# A helical minibinder against a bacterial response regulator

The starting design was a three-helix minibinder that laid its first two helices against a DNA-binding response regulator from the Bacteroidota/Chlorobiota group. Nothing here was measured: every structure and every effect on binding was a prediction.

Target sequence: MKKIRLLIIEDNRLLREGLTEVLKREPDFEVITAIQTDEKMLTKIQTSDIDVVLLDLGLQSYDSLDVVKLFRKNDKNVKMVLMGLFATHSEVLDFVECGVKGFILKNATVDDFLTTIRAVAKGEKVLPAYLTDSLFAQIIEQSLNGPEGERKIIESVQMTQREKEVIELIAEGLTNKEIGQKLYISPHTIKSHVHNILEKLTLHSRLQIAKYAHDKESSAINDEAG

Starting binder: SEADERYLARVDRRLSIISQVTKGSENLDLLNLILIALNLQLEQVHFRFSEKIRRGELSEEIREEVERILRRGREIRRMVIERIREVERRQ

Predicted starting complex, target first:
């Protein structure tokens, strides 16, 4: 049975040792441990016996991106997995472009580590969910700020009449209680509509809904002035 | 599960949006952004469900929906690539 040969690069001793113990229990893993980044250790790792590297984002002495570049330069077959990400890290794309195949969030479970390591060892990519969410939010935002035709397409595909009414009242500054009074529905139902609107527009806050509605209104005013 | 159903519905809505925007857009920056986001979304769907499929942990209904969404996403990707070529030829 061919084992997945792992290298762990982690400066925190407790985490490094604990992760090693957990991963060693798996019959398909062989853990080759590294204690911390330094030049001697990185030179020693140049062997072709490593399948997957688990690299901590928060190294104390080195920039993790520079470590990725070093491994990519020395051995293109070694697959890199970055760990210790917060869900909001914006630098993930830089690592994707450098060839990192897997991403493990800071709050990951043991099962997340096992699943990610096995998938990456097979040649799959494991990308963080918030990267795609951010890109789709950007697509929606650019379309809403672009030609009226693109904006109208998004609006026609996504919004129910009730959701359109809620969007307008949010733009007027009404609370969920006030909106519920005007529309004869409970504030709880309004909260559900707001949630659905945020999902449909790939927005993250009520303020962004208000901005969406005001930008639409501003476009109409500008067209009249021209 | 309910979480899986909501996730797939969100992906499906995203696919509908980018399909319609792609048909009407002449903005290469937007079209290229769409292509990047679509590729990442399809890989994310694959990763989320491939292990559950291997373990037999998905209902037949959810498994069929995953397959439908991946197929739809690949078709839309082809359309985006073709649209990019069309716009590039006019520039």
């Amino acid at each position: 049975m061919k084992k997945i040969r792992l290298l762990i690069i982690e400066d925190n001793r407790l985490l490094r040792e604990g992760l090693t113990e957990v991963l060693k229990r798996e019959p398909d893993f062989e853990v080759i441990t590294a204690i911390q980044t330094d030049e001697k250790m990185l030179t020693k790792i140049q062997t072709s016996d490593i399948d997957v590297v688990l690299l901590d984002l928060g190294l104390q002495s080195y920039d993790s991106l520079d470590v990725v570049k070093l491994f990519r330069k020395n051995d293109k077959n070694v697959k890199m997995v970055l760990m210790g990400l917060f869900a909001t890290h914006s630098e993930v794309l830089d690592f994707v472009e450098c060839g990192v195949k897997g991403f493990i969030l800071k709050n990951a479970t043991v099962d997340d580590f096992l699943t990610t390591i096995r998938a990456v060892a097979k040649g799959e990519k494991v990308l963080p969910a918030y990267l795609t969410d951010s890109l789709f939010a950007q697509i929606i935002e650019q379309s809403l700020n672009g030609p009226e035709g693109e904006r109208k397409i998004i609006e026609s595909v996504q919004m129910t009449q009730r959701e359109k009414e809620v969007i307008e009242l949010i733009a007027e500054g009404l609370t969920n209680k006030e909106i519920g009074q005007k529309l004869y529905i409970s504030p709880h139902t309004i909260k559900s509509h707001v949630h659905n609107i945020l999902e449909k527009l790939t927005l993250h806050s009520r303020l962004q809904i208000a901005k969406y509605a005001h930008d639409k209104e501003s476009s109409a005013i500008n067209d009249e002035a021209g | 599960s309910e979480a899986d159903e909501r996730y797939l519905a969100r992906v499906d809505r995203r696919l509908s949006i980018i399909s319609q925007v792609t048909k009407g857009s002449e903005n290469l920056d937007l079209l290229n952004l769409i292509l990047i986001a679509l590729n990442l979304q399809l890989e994310q769907v694959h990763f989320r469900f491939s292990e559950k499929i291997r373990r037999g942990e998905l209902s037949e209904e959810i498994r069929e929906e995953v397959e439908r969404i991946l197929r739809r996403g690949r078709e839309i990707r082809r359309m985006v690539i073709e649209r990019i070529r069309e716009v590039e030829r006019r520039q």

At the center of the interface, binder I17, I18, L30, L33, I34 and A37 covered a hydrophobic stretch of target helix carrying L135, F136, I139 and I140. Binder R14 lay against target F136 and formed a salt bridge with target D133. Further along the second helix, binder L40 and F47 reached the target's 125–131 segment.

Each variant was compared with the parent sequence, meaning the best design up to that point. Replacements were always made in the binder.

## The first helix's edge and the pocket at target L127

The first variant combined R to I at position 10 with Q to E at position 20. Predicted affinity was essentially unchanged, and the parent sequence stayed. Binder I10 lost the arginine's contact with target E199, while E20 rested on target I153 as the glutamine had. The E199 contact therefore seemed dispensable.

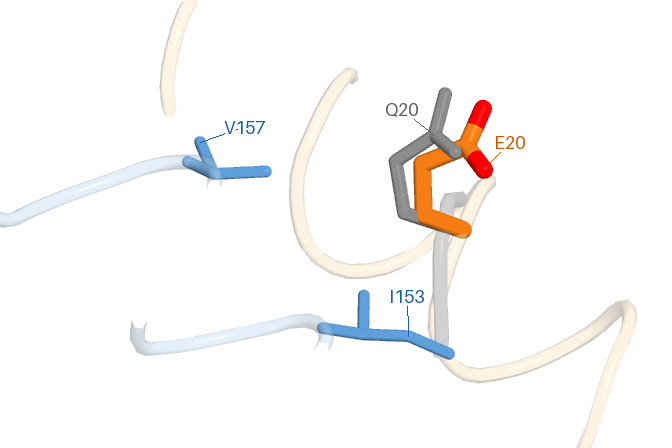
Q to E at binder position 20, near target I153 and V157, with the old side chain gray, the new one orange and target residues blue. Only one of the repeated predictions is pictured each time, with dashes for its possible hydrogen bonds; some don't hold up in repeat predictions, and the text doesn't count them.

With Q to V at position 20 and L to F at position 40, predicted affinity rose, and this variant became the parent sequence. Binder V20 gave up the contact with target I153. Binder F40 kept the leucine's contacts with target L127 and L131 and also reached L135. The larger ring plausibly filled this hydrophobic pocket better, although the two replacements were not tested separately.

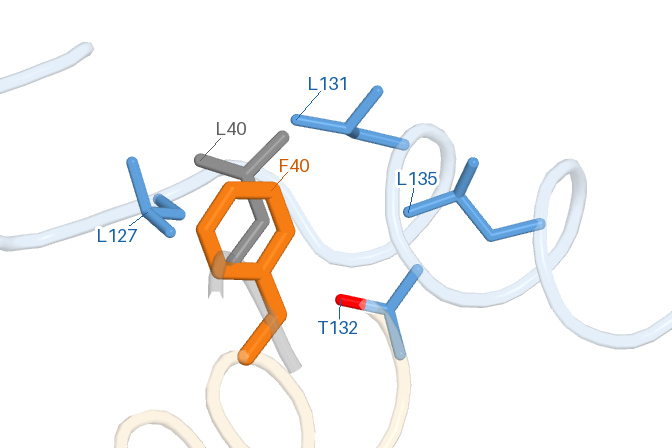
L to F at binder position 40, with target L127, L131, T132 and L135.

Next came V to N at position 21, Q to V at position 44 and H to N at position 46. Predicted affinity fell sharply, and the variant was discarded. In the parent sequence, binder V21 had grazed target S143, Q44 had hydrogen-bonded to target T132, and H46 had no lasting partner. Valine's side chain cannot form that bond, and asparagine brought polarity near a hydrophobic surface. With no reliable bound structure for the variant, the cause remained open.

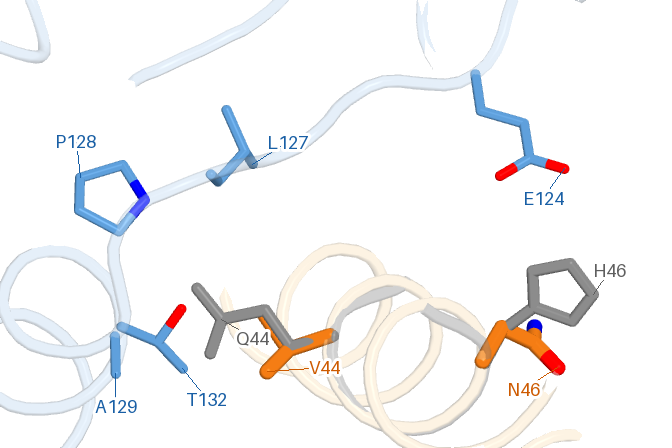
Q to V at binder position 44 and H to N at position 46, overlaid on the parent's pose, with target E124, L127, P128, A129 and T132.

A variant carrying L to K at position 30, F to Y at position 40 and R to E at position 55 was predicted to bind far worse and was dropped. Its placement on the target was uncertain. Binder L30 had rested on target Q142, F40 had sat among leucines, and R55 had made no steady contact. A charge at the edge of the hydrophobic patch or a hydroxyl in the leucine pocket could each have been costly.

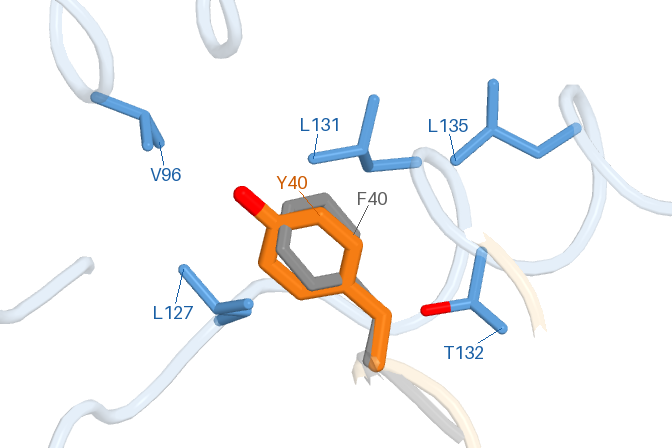
F to Y at binder position 40, overlaid on the parent's pose, with target V96, L127, L131, T132 and L135.

## Around target D133, F136 and I139

R to E at position 14, together with I to T at position 34, was predicted to destabilize the complex severely, so neither was kept. No dependable pose emerged. Glutamate put a negative charge where binder R14 had paired with target D133, making repulsion a likely contributor. Threonine also offered target I139 a smaller, more polar partner than isoleucine had.

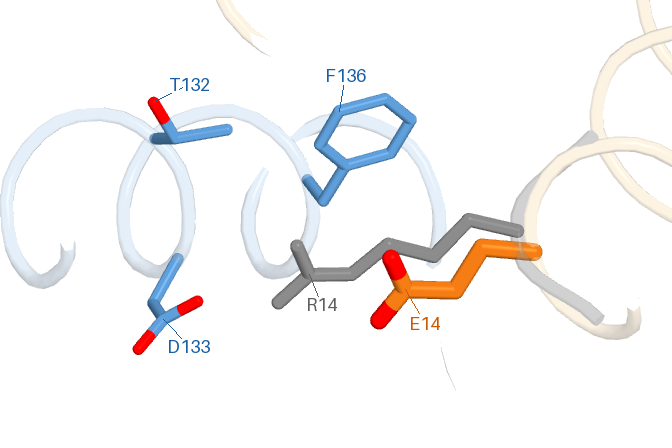
R to E at binder position 14, overlaid on the parent's pose, with target T132, D133 and F136.

For L to A at position 30 with E to Q at position 43, predicted affinity was much lower, and the parent sequence stood. The variant could not be placed with confidence. Binder E43 had only brushed target K125 and L127, whereas L30 had packed against target Q142. Both variants that removed this leucine had fared badly, suggesting that its bulk mattered, though it was never replaced alone.

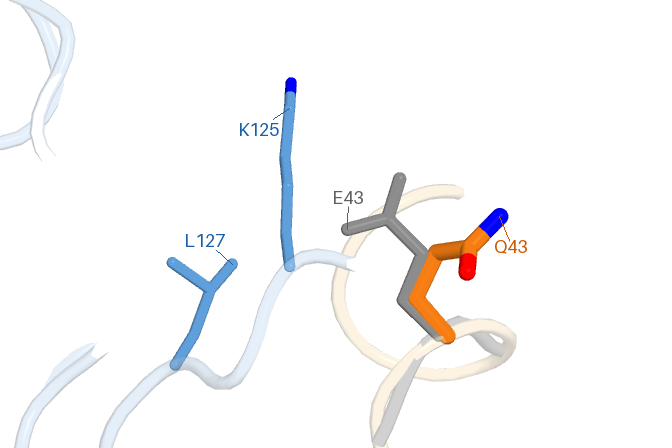
E to Q at binder position 43, overlaid on the parent's pose, with target K125 and L127.

A to G at position 37, on its own, lowered predicted affinity and was rejected. The alanine's methyl group had nestled against target L135 and F136. Glycine removed that group and tends to loosen a helix, and either effect could explain the loss. The variant's bound position was uncertain.

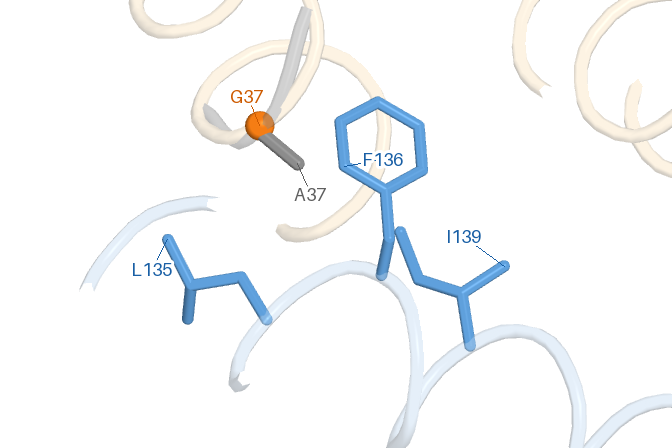
A to G at binder position 37, overlaid on the parent's pose, with target L135, F136 and I139.

The pairing of R to F at position 10 and I to V at position 18 was predicted to bind about equally well, leaving the parent sequence in place. Binder F10 skimmed target D133 as the arginine had, and the shorter V18 still reached target F136. Elsewhere, binder I36 and Q44 gained packing on target L93 and T132 respectively, while F40 lost target L131. These changes may have offset one another.

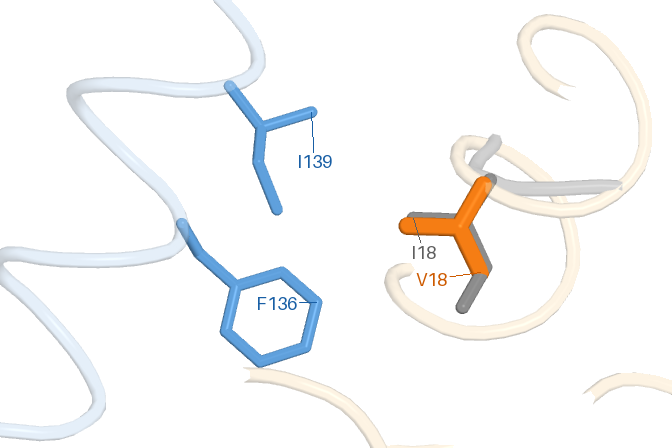
I to V at binder position 18, with the old binder overlaid on the new pose, beside target F136 and I139.

When R to Y at position 14 was joined by Q to Y at position 44, predicted affinity dropped steeply, and the variant was set aside. It had no trustworthy pose. Tyrosine could not reproduce binder R14's salt bridge to target D133, and a rigid ring may have fitted poorly where Q44 had bonded to target T132.

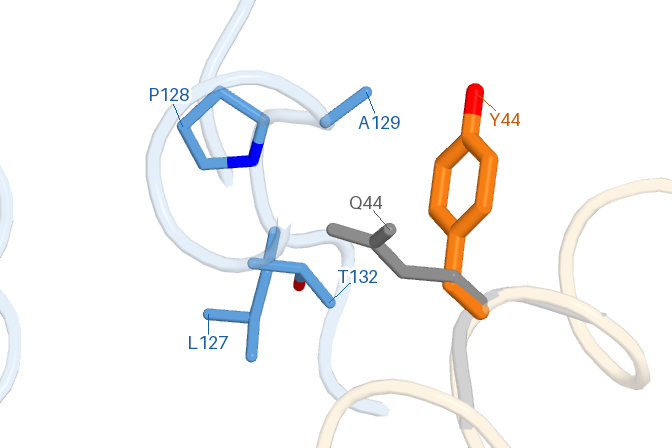
Q to Y at binder position 44, overlaid on the parent's pose, with target L127, P128, A129 and T132.

## The flanks and the central helix contacts

S to V at position 16 and N to E at position 39 were predicted to stabilize the complex, and both entered the parent sequence. Neither original residue had a steady target partner. Binder V16 now packed against target V157, and E39 lightly touched target K125, although binder F40 lost target L131. New hydrophobic contact, charge attraction or both may have helped.

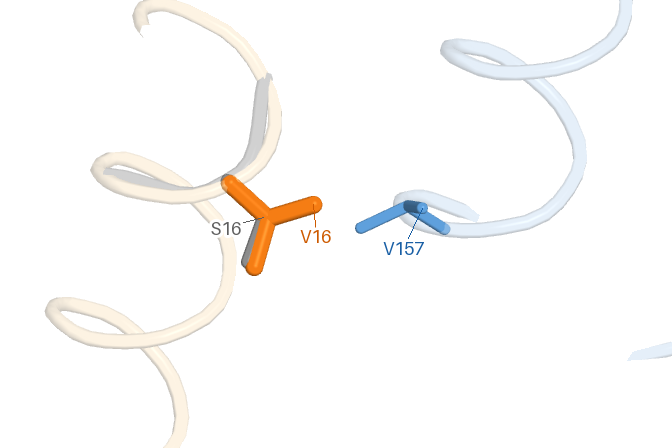
S to V at binder position 16, with the old binder overlaid on the new pose, beside target V157.

I to A at position 34 with H to R at position 46 made little difference to predicted affinity and was not adopted. Binder A34 only grazed target I139, where isoleucine had packed, and binder I17 lost target I154. Position 46 had no steady contact before or after. The apparent tolerance of a small residue at 34 cast more suspicion on position 14 in the earlier glutamate and threonine variant.

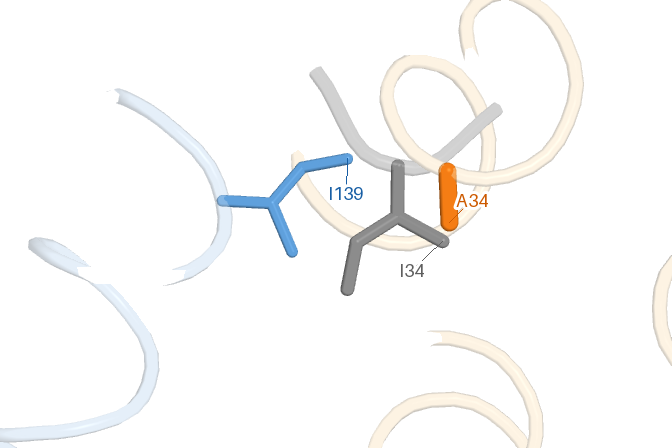
I to A at binder position 34, beside target I139.

The variant with L to F at position 33 and E to P at position 43 was predicted to bind worse and went no further. Binder L33 had packed on target L135 and I139, but the phenylalanine met L93, E97 and Q142 instead. Proline lost a faint contact with target K125 and may have strained the helix. Binder F40 gained target F103, while R13 and L30 lost target V157 and Q142 respectively.

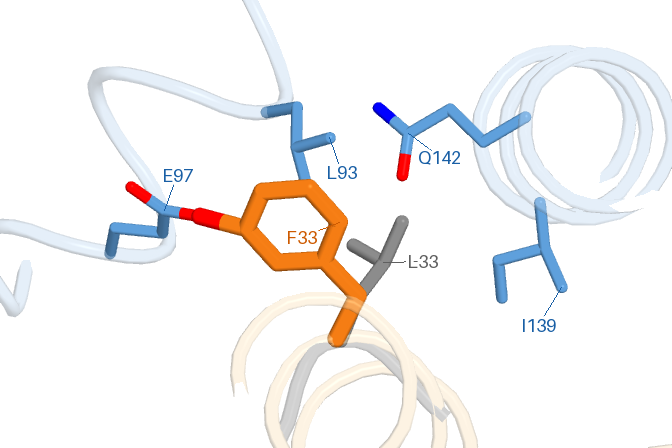
L to F at binder position 33, with the old binder overlaid on the new pose, among target L93, E97, I139 and Q142.

After R to N at position 10 and R to A at position 14, predicted affinity was far lower, and neither replacement was retained. The bound arrangement was again uncertain. Binder R10 had no steady partner in this parent sequence and had been replaced before without evident cost. The likelier cause was losing R14, with its salt bridge to target D133 and its packing on F136.

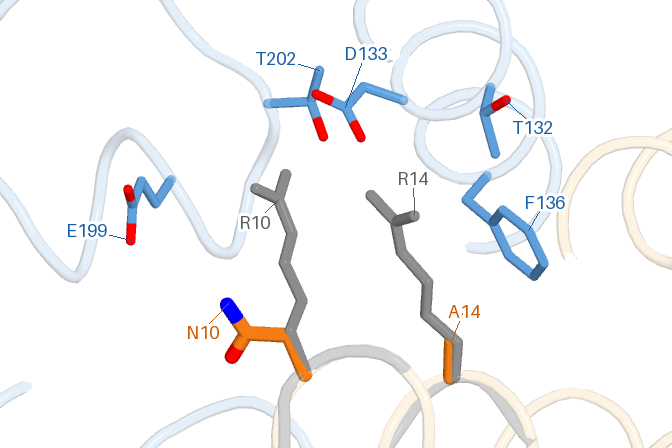
R to A at binder position 14 and R to N at position 10, overlaid on the parent's pose, with target T132, D133, F136, E199 and T202.

Combining R to L at position 10, V to I at position 21 and E to G at position 43 raised predicted affinity and gave a new parent sequence. The local contacts explained little: binder L10 had no steady partner, I21 still packed on target I154, and G43 remained marginally near target K125.

The pose shifted, however. Binder V20 met target V157, S25 hydrogen-bonded to target E150, and E39 settled against target K125. Meanwhile binder R13, I17 and L30 lost target V157, I154 and Q142 respectively. The benefit may have come from this reseating, with no single replacement identifiable as its cause.

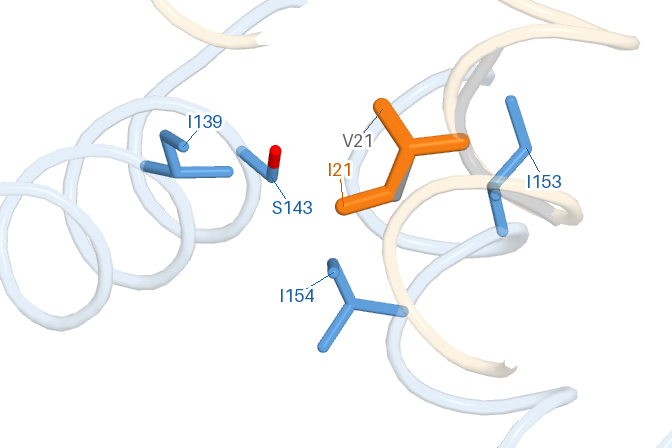
V to I at binder position 21, with the old binder overlaid on the new pose, among target I139, S143, I153 and I154.

## The ends of the helices

With F to V at position 47 alone, predicted affinity was higher, and the replacement was carried forward. Phenylalanine had packed on target T115 and T116, whereas valine touched just T115. Binder Q44 also lost its hydrogen bond to target T132. Lost contacts did not explain a gain, but the smaller side chain may have let the helix sit more comfortably.

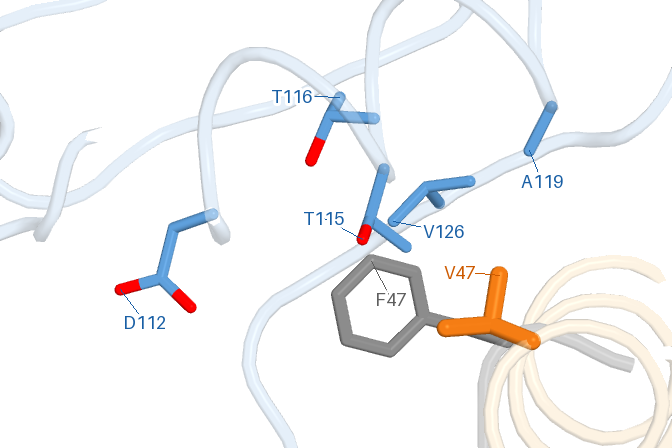
F to V at binder position 47, with target D112, T115, T116, A119 and V126.

E to S at position 2 left predicted affinity about level, and the parent sequence was retained. Neither side chain, near the binder's amino terminus, engaged the target steadily.

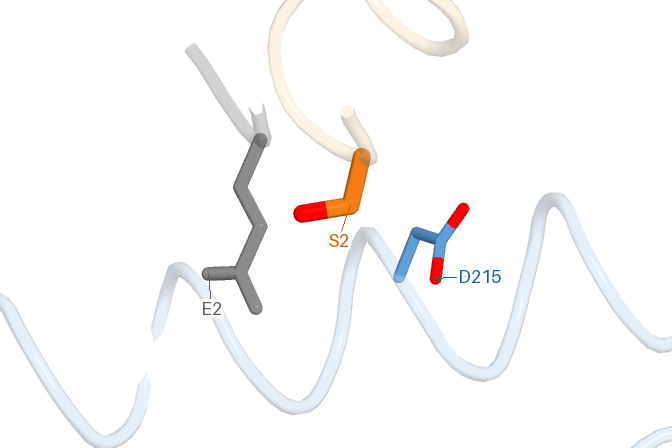
E to S at binder position 2, with target D215.

A variant with V to N at position 16, H to N at position 46 and R to E at position 90 showed no clear change in predicted affinity and was not taken up. Binder V16 had by now only brushed target E199 and K200, and N16 similarly brushed V157. Binder N46 kept the histidine's packing on target E124 and added a hydrogen bond, without evident net benefit. Position 90 had no steady target contact in either form.

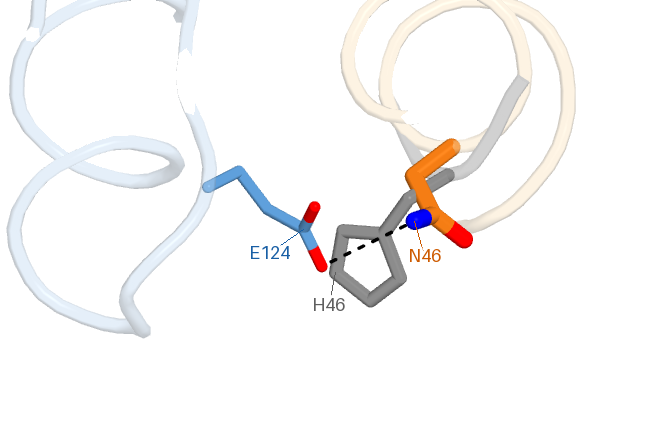
H to N at binder position 46, beside target E124.

## The interface as a whole

The best design was the variant that introduced V47. It also carried L10, V16, V20, I21, E39, F40 and G43, and it was predicted to bind far better than the starting design, with a confidently modelled interface.

Final binder: SEADERYLALVDRRLVIISVITKGSENLDLLNLILIALEFQLGQVHVRFSEKIRRGELSEEIREEVERILRRGREIRRMVIERIREVERRQ

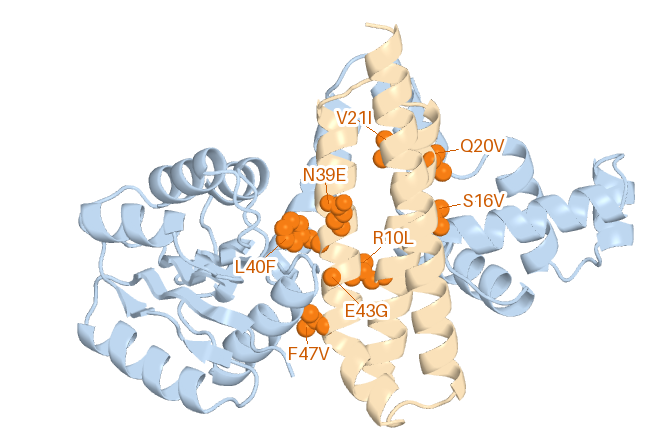
The final complex, with the target pale blue, the binder pale orange and side chains that differ from the start shown as orange spheres.

Overall, the predictions favored a hydrophobic core over target L135, F136 and I139, supplied by binder I18, L30, L33, A37 and, less critically, I34. Beside it they favored arginine at binder position 14, paired with target D133. Every variant lacking that arginine was predicted to bind far worse, though each carried a second replacement.

On one flank, the favored design placed phenylalanine at binder position 40 against target V96, F103 and the 125–127 segment, with glutamate at 39 forming a salt bridge to target K125. Valine was preferred over phenylalanine at 47, by target T115. On the other flank, branched hydrophobic side chains at binder positions 17, 20 and 21 covered target I154 and V157. Binder positions 2, 10, 16 and 46 appeared permissive.

The predictions argued most directly against glycine at binder position 37. From combined replacements, they also discouraged removing R14, shrinking or charging L30, placing polar groups at 21 or 40, using valine or tyrosine at 44, and pairing a bulky residue at 33 with proline at 43.